# Nanobody designs against leukocyte cysteine proteinase inhibitor 1-like of Hemitrygon akajei

Target: MEANRTPIWSDPKEADASVQMIADKVRDVVEKMIRATVAIYRANIYRKQDHPDMTGTMYLIKVDIGVPTNYLHMEVYVPHDSESSESILLSVVENYKSKDTLDSLV

Starting nanobody, numbered sequentially: QVQLQESGGGLVQPGGSLRLSCAASGSGIYFAIMGWYRQPPGKQREWVATIVGFENTKYADSVKGRFAISRDNAKNTVYLQMNDLKPEDTAVYYCNAGALFGDSWGQGTQVTVSS

Backbone model:
């Protein structure tokens, strides 16, 4: 069978300190890409996806930037290697509302 | 929803230069990881270069020192500057965006290095 072994996104969960840390590590790149410096940058909810063929975890994170009609949805890859704590931004999409579902961006 | 468009290919002499462009389109969508691949005649597609963010660049050994990947902060556009071109660089060049796992590809742009 040549069918894609598509990993499954977890159900949405409230972000905790570890997810905030992941989001923080990519903040500078996010701000450059959306061309805005934000005063508020708070991870709200997230989903994650483990990839058995890769040594890392994909995160989808909804980020509150203080504008009710402009939440960010971002994809971030976190390698499993030690606490070097690398976070790699893959994509960010703006102009979501708080209630919008957190789905795959691409 | 996301479309990638490569441009800048053409016919060039050995030792010459070309600059490829890849524009990613989509309302309010930004890709932090983008890359270039190429498919030489009769061969499988091979990785050429990747940029993560704005300054984190990586290259295949065969192009290191000759090719440079960069991006324009304002245009959601990635470039591949190709210098000191050789006949073995002849290929269709493809840009890729957004994913380590399930990729979007453009149509490609032909680069031919020949006398």
């Amino acid at each position: 069978m040549e069918a894609n072994r598509t990993p499954i996104w977890s159900d949405p969960k409230e972000a905790d300190a570890s997810v905030q840390m992941i989001a923080d590590k990519v903040r500078d790149v996010v701000e450059k890409m959306i061309r805005a410096t934000v005063a508020i940058y708070r991870a709200n909810i997230y989903r994650k996806q483990d990839h058995p063929d890769m040594t890392g975890t994909m995160y989808l994170i909804k980020v509150d930037i203080g504008v009710p009609t402009n939440y960010l949805h971002m994809e971030v890859y976190v390698p499993h290697d030690s606490e070097s704590s690398e976070s790699i931004l893959l994509s960010v999409v703006e102009n979501y509302k708080s209630k919008d579902t957190l789905d795959s961006l691409v | 929803q996301v479309q990638l468009q490569e441009s800048g290919g053409g016919l060039v002499q050995p030792g010459g230069s070309l600059r490829l462009s890849c524009a990613a389109s989509g309302s309010g969508i930004y890709f932090a990881i983008m890359g270039w691949y190429r498919q030489p005649p009769g061969k499988q597609r091979e990785w050429v270069a990747t940029i993560v963010g704005f300054e984190n660049t990586k290259y295949a050994d065969s192009v290191k020192g000759r090719f440079a990947i960069s991006r324009d902060n304002a245009k959601n556009t990635v470039y591949l500057q190709m210098n000191d071109l050789k006949p073995e660089d002849t290929a269709v060049y493809y840009c890729n965006a957004g994913a380590l796992f399930g990729d979007s590809w453009g149509q490609g742009t032909q680069v031919t290095v020949s006398s």

All structures and effects described here were computed, and none was measured.

## 1. G28R

The binder's Gly28, in CDR1, made a backbone-to-backbone hydrogen bond with the target's loop residue Glu94. With G28R, the binder was predicted to bind far less tightly than the starting baseline. No reliable pose emerged. Glycine allows backbone angles that other residues resist, and the loop may have needed that freedom.

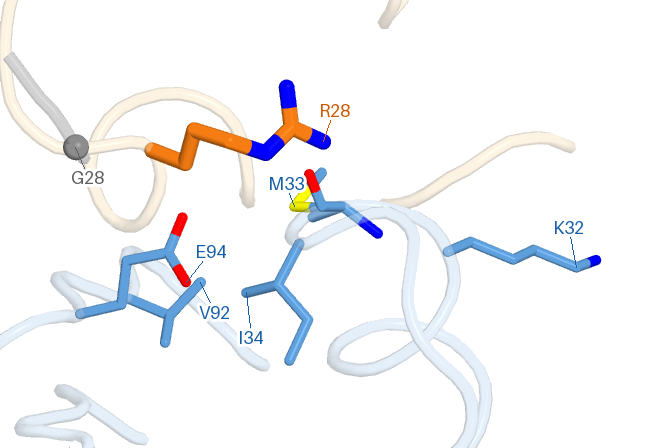
G28R laid onto the baseline pose near target Met33, Val92 and Glu94, with the old side chain gray, the new one orange and target residues blue. Here and below, any dashes link polar atoms that lie close in one sampled model; only those that persist from model to model count as bonds in the text.

## 2. G28R + A32G

This design paired the Gly28 swap with one at CDR1's Ala32, which rested against target Met33, Leu89 and Leu90 and hydrogen-bonded to Leu90, backbone to backbone. Predicted binding deteriorated sharply, and the binder's placement was uncertain. G28R had done as much alone, so this revealed little about Ala32.

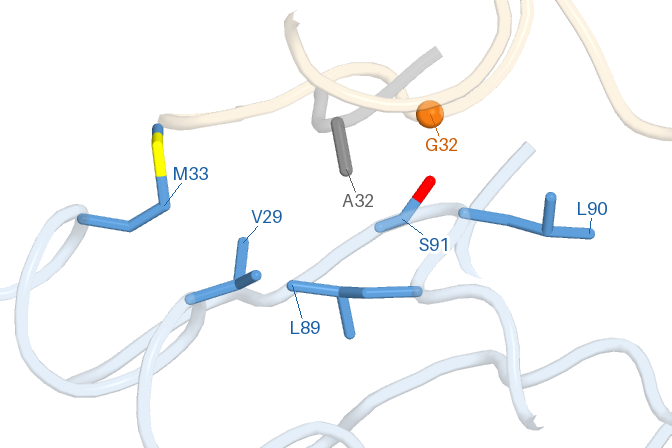
A32G beside target Met33, Leu89 and Leu90.

## 3. Y30W + A32D

Alongside Ala32, CDR1's Tyr30 lay against target Met33, Ile34, Val92 and Glu94, with a backbone hydrogen bond to Val92 and another hydrogen bond to Glu94. The Y30W + A32D binder was computed to bind far more weakly than the baseline. It had no dependable pose. Tryptophan might have crowded the site, or aspartate buried a charge among greasy side chains; the two effects could not be separated.

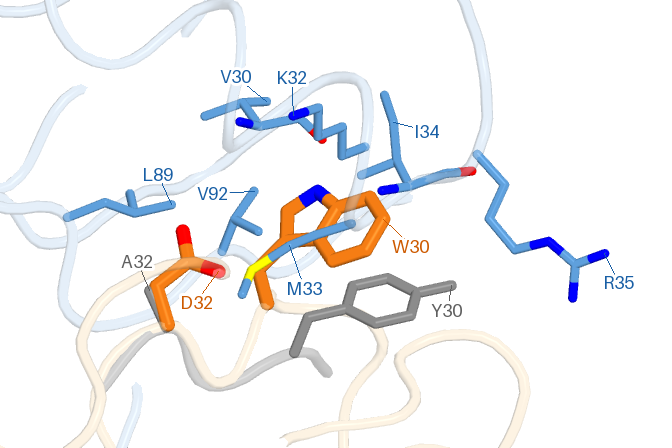
Y30W + A32D laid onto the baseline pose near target Met33, Ile34, Leu89 and Val92.

## 4. Y30R + V52I

Tyr30, which bridged the target's helix and strand, was swapped together with CDR2's Val52, which only grazed target Ile88. This variant was expected to bind much less strongly than the baseline. No clear complex formed. Losing the aromatic ring seemed likelier to matter than enlarging a peripheral residue, though neither swap was isolated.

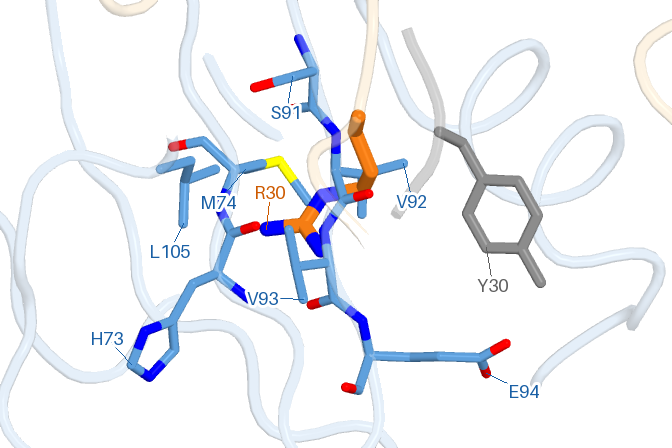
Y30R laid onto the baseline pose near target Val92, Val93 and Glu94.

## 5. A32G

Here the binder's Ala32 alone changed, losing the methyl group that sat among target Met33, Leu89 and Leu90. Affinity was predicted to fall steeply, and the pose was unresolved. Glycine can form the same backbone hydrogen bond, so the likely cost was an unfilled hydrophobic space or a floppier loop.

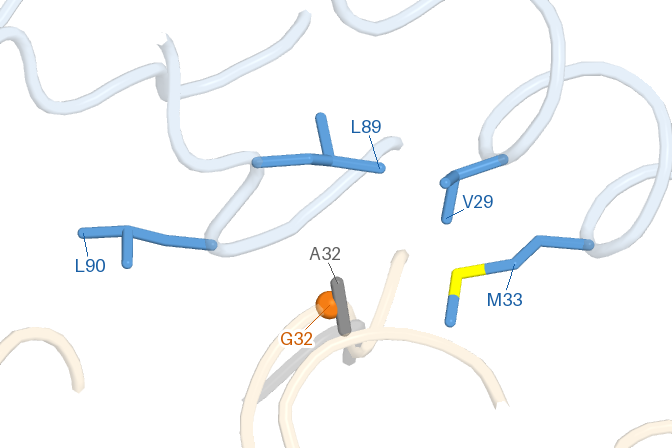
A32G laid onto the baseline pose near target Val29, Met33, Leu89 and Leu90.

## 6. A32W + G98H

Two small binder residues grew: Ala32, nestled against target Leu90, and CDR3's Gly98, which just brushed it. With A32W + G98H, the modelled binder held the target far less tightly. It found no convincing position. Tryptophan probably could not fit so close to the target's backbone, although histidine may have contributed.

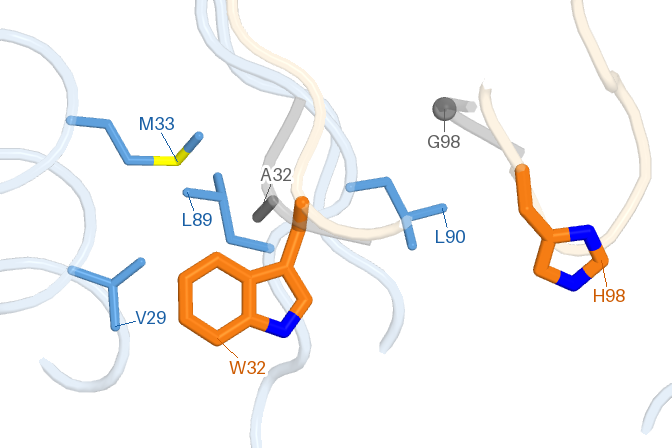
A32W + G98H beside target Met33, Leu89 and Leu90.

## 7. I29V + G98E

CDR1's Ile29 leaned on the target's strand at Val93, while Gly98 had only its faint contact with Leu90. Predicted binding after I29V + G98E improved, making this the new baseline.

The binder's Val29 still met Val93, and Glu98 still only skimmed Leu90. Elsewhere, binder Phe31 gained contact with target Leu105, Asn73 with Arg35, and Leu100 with Trp9, while binder Ile33 left Leu90. The loops may have settled differently, but neither swap could be credited individually.

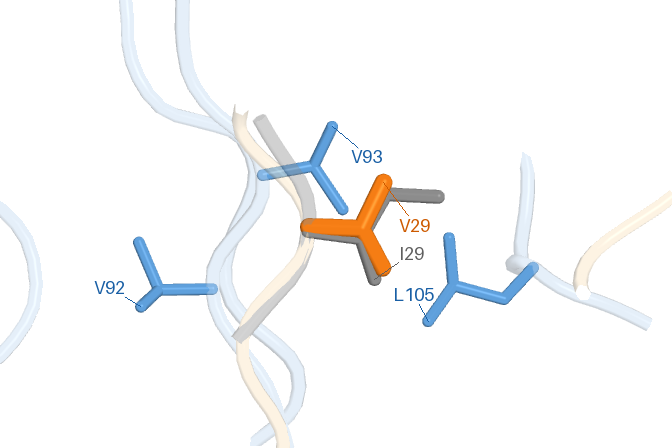
I29V beside target Val92, Val93 and Leu105.

## 8. F101R

CDR3's Phe101 lay against target Pro7, Trp9, Gln49 and Val106. The F101R binder was computed to bind far more strongly than the baseline and replaced it, carrying I29V + G98E forward.

Arg101 kept the Val106 contact and formed a salt bridge with target Glu75. Binder Glu98 and Ala99 now pressed against Leu90, while Leu100 left target Trp9 and Met58, and Asn73 left Arg35. Arginine offers both a hydrocarbon stem and a charged tip, and the charge pairing plausibly seated CDR3 better against the target's sheet.

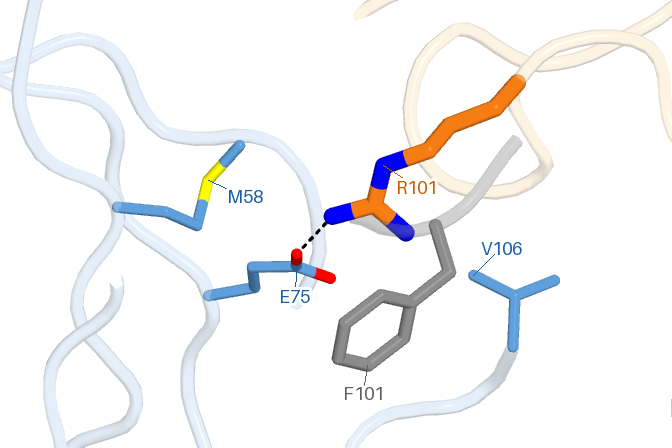
F101R beside target Met58, Glu75 and Val106, with the earlier binder laid onto the new pose.

## 9. V29Q

The binder's Val29 made a hydrophobic contact with target Val93. The V29Q variant was expected to bind much less strongly than the baseline. Its pose could not be established. Both isoleucine and valine had fitted here, suggesting that the site preferred a branched, nonpolar side chain to a flexible amide.

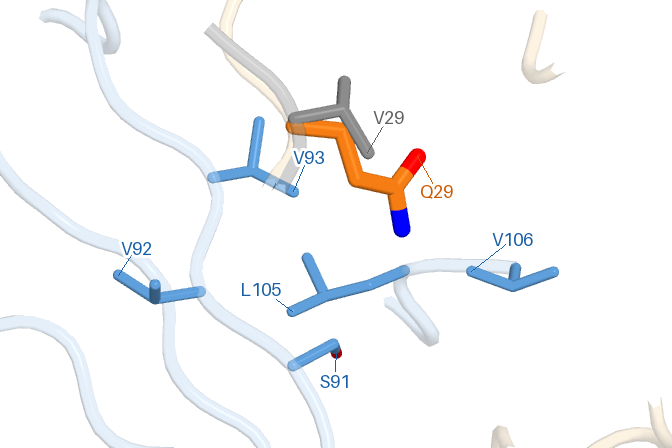
V29Q beside target Ser91, Val93 and Leu105.

## 10. G28W + A32W

Binder Gly28 and Ala32 made the outer backbone hydrogen bonds of CDR1, to target Glu94 and Leu90. With tryptophan at both, affinity was predicted to drop heavily. No credible pose remained. Either bulky ring could have kept the two backbones apart.

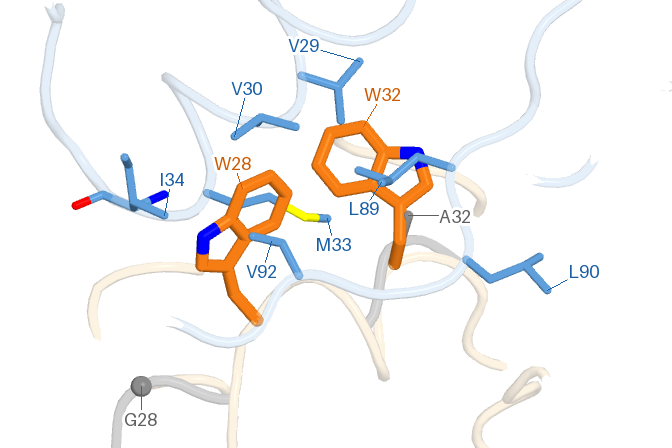
G28W + A32W laid onto the baseline pose near target Met33, Ile34, Leu90 and Val92.

## 11. V29I + Y30R

This design restored the original isoleucine facing target Val93 and replaced Tyr30, whose ring lay among Met33, Ile34 and Val92. With V29I + Y30R, the binder appeared in the prediction to bind far less tightly.

The pose shifted. Ile29 touched target Ser91, Val93 and Leu105. Arg30 kept the Val92 backbone bond, lay against Met33, hydrogen-bonded to its backbone and formed a salt bridge with Glu94, but missed Ile34. The binder also lost Gly28's bond to Glu94, Phe31's contact with Leu105 and Glu98's with Leu90. Since isoleucine had been tolerated before, arginine was the likelier cause, its salt bridge apparently a poor exchange for the ring's fit.

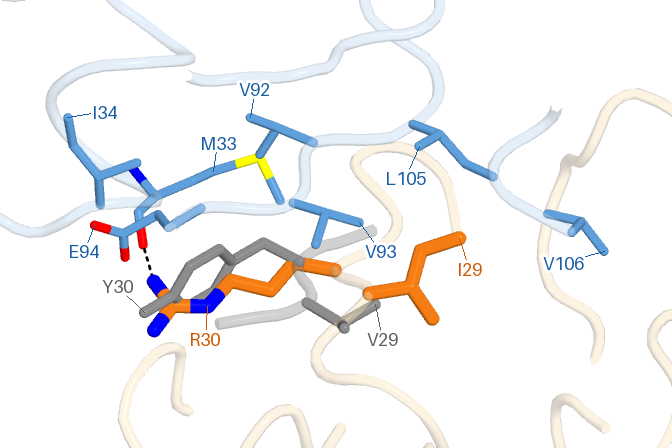
V29I + Y30R beside target Met33, Ile34, Val92, Val93 and Glu94.

## 12. Y30R + R101S

Binder Tyr30 anchored CDR1 at target Met33 and Val92, while Arg101 paired with Glu75 and touched Val106. Modelled binding after both swaps deteriorated greatly, with no trustworthy pose. Serine was too short and uncharged to stand in for arginine, but Y30R also prevented any clean attribution.

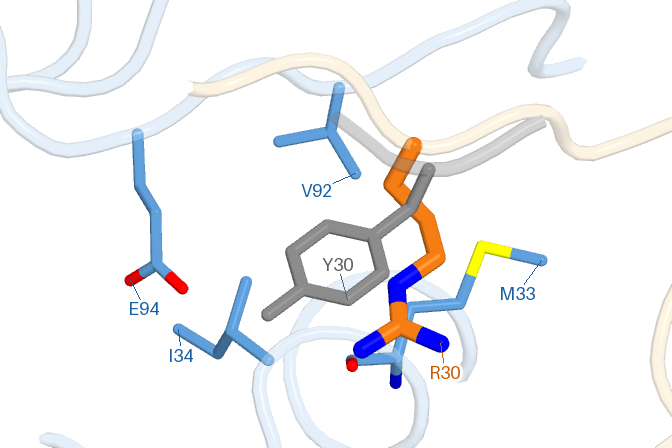
Y30R laid onto the baseline pose near target Met33, Ile34, Val92 and Glu94.

## 13. D103G

CDR3's Asp103 made only glancing contact with the target's last residue, Val106. The D103G binder was computed to bind about as strongly as the baseline, which was retained. Gly103 had no persistent target contact, suggesting that this position contributed little.

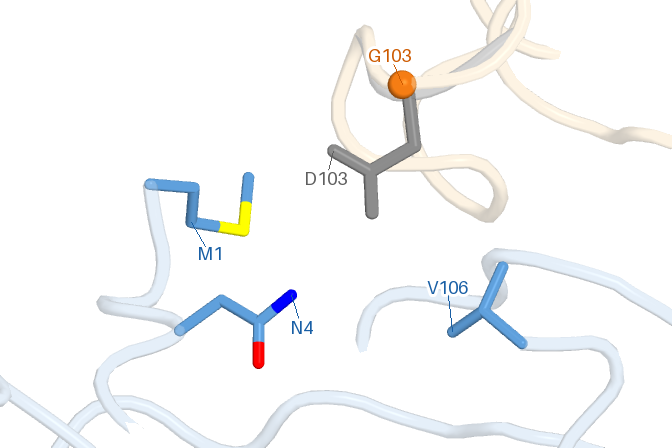
D103G beside target Met1, Asn4 and Val106.

## 14. Y30F

This swap removed only the hydroxyl from binder Tyr30, the residue that lay against target Met33 and Ile34 and hydrogen-bonded to Glu94. The variant was expected to bind much less strongly than the baseline. No well-defined pose survived. The ring alone was apparently insufficient, probably because the hydroxyl supplied that hydrogen bond.

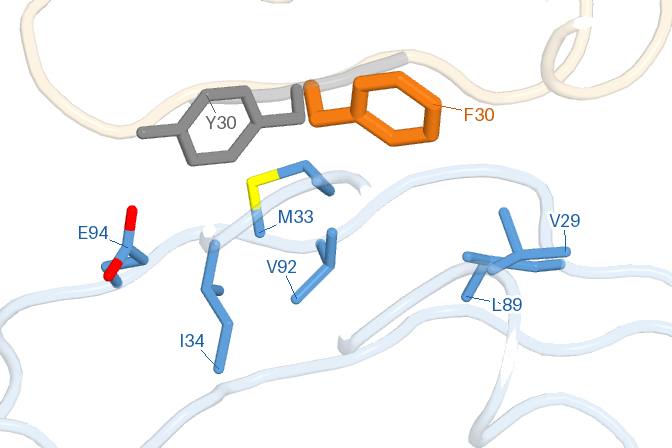
Y30F beside target Met33, Ile34, Val92 and Glu94.

## 15. F31Y

CDR1's Phe31 rested on target Ser91 and Leu105. With a hydroxyl added to it, affinity was predicted to decrease substantially.

The binder shifted, leaving Tyr31 only brushing target Met33, Leu90 and Ser91. Binder Ala32 lost Met33, and Glu98 and Ala99 lost Leu90, although Leu100 picked up Trp9, Met58 and Glu75. The hydroxyl may have been too bulky or polar for the space beside Leu105.

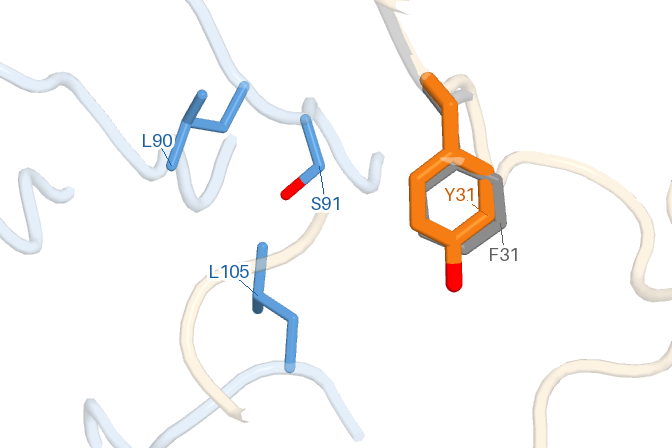
F31Y beside target Leu90, Ser91 and Leu105.

## 16. E98V

The binder's Glu98 lay against target Leu90. With E98V, the modelled binder gripped the target far less tightly.

Val98 scarcely reached Leu90. Binder Ala99 lost that leucine too, Phe31 lost Ser91, and Arg101 lost its Glu75 salt bridge. Leu100 gained target Trp9, Met58 and a hydrogen bond from its backbone to Glu75. Short, branched valine probably reshaped CDR3, so greater hydrophobicity did not help.

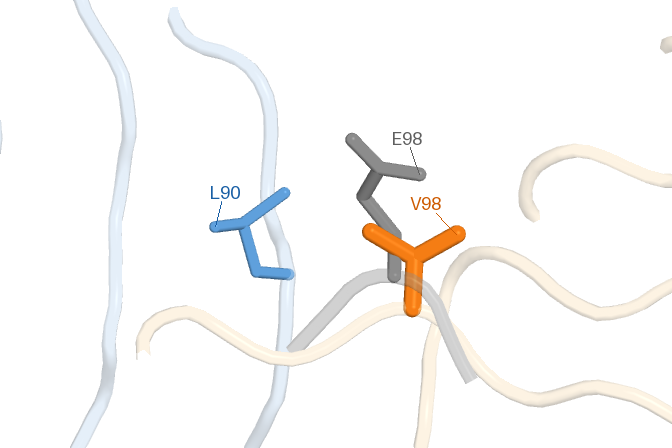
E98V beside target Leu90.

## What the predictions favored

The best design was design 8, carrying I29V + G98E + F101R, and was predicted to bind far more strongly than the starting nanobody, with a confidently modelled interface.

Final sequence: QVQLQESGGGLVQPGGSLRLSCAASGSGVYFAIMGWYRQPPGKQREWVATIVGFENTKYADSVKGRFAISRDNAKNTVYLQMNDLKPEDTAVYYCNAEALRGDSWGQGTQVTVSS

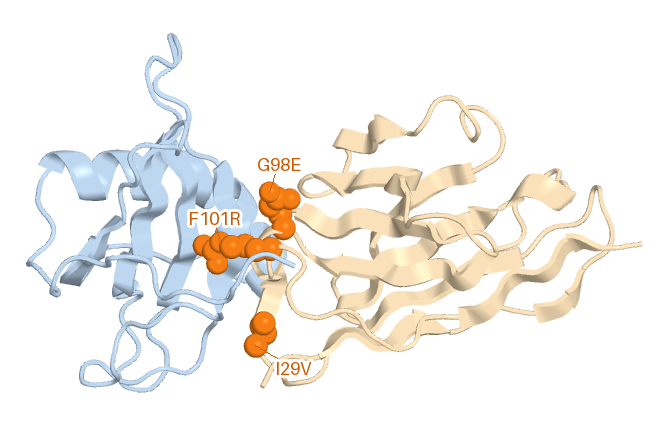
The whole final complex, with the target pale blue, the binder pale orange and side chains differing from the start as orange spheres.

The predictions favored a CDR1 running along the target's Leu90 to Glu94 stretch, held by backbone hydrogen bonds from binder positions 28, 30 and 32. They preferred glycine at 28, a branched hydrophobic residue at 29, tyrosine with its hydroxyl at 30, phenylalanine at 31 and alanine at 32. Binder Phe54 against target Lys32 and Met33, and Asn73 bonded to the Lys32 backbone, added contacts but were never varied.

In CDR3, the models favored Glu98 and Ala99 against target Leu90, and the long, positive Arg101 reaching Glu75. Position 103 tolerated glycine.

The predictions argued against bulk at binder positions 28 and 32, glycine at 32, glutamine at 29, any tested replacement of Tyr30, a hydroxyl at 31 and valine at 98, though the larger residues at 32, and tryptophan and arginine at 30, were tried only alongside other swaps.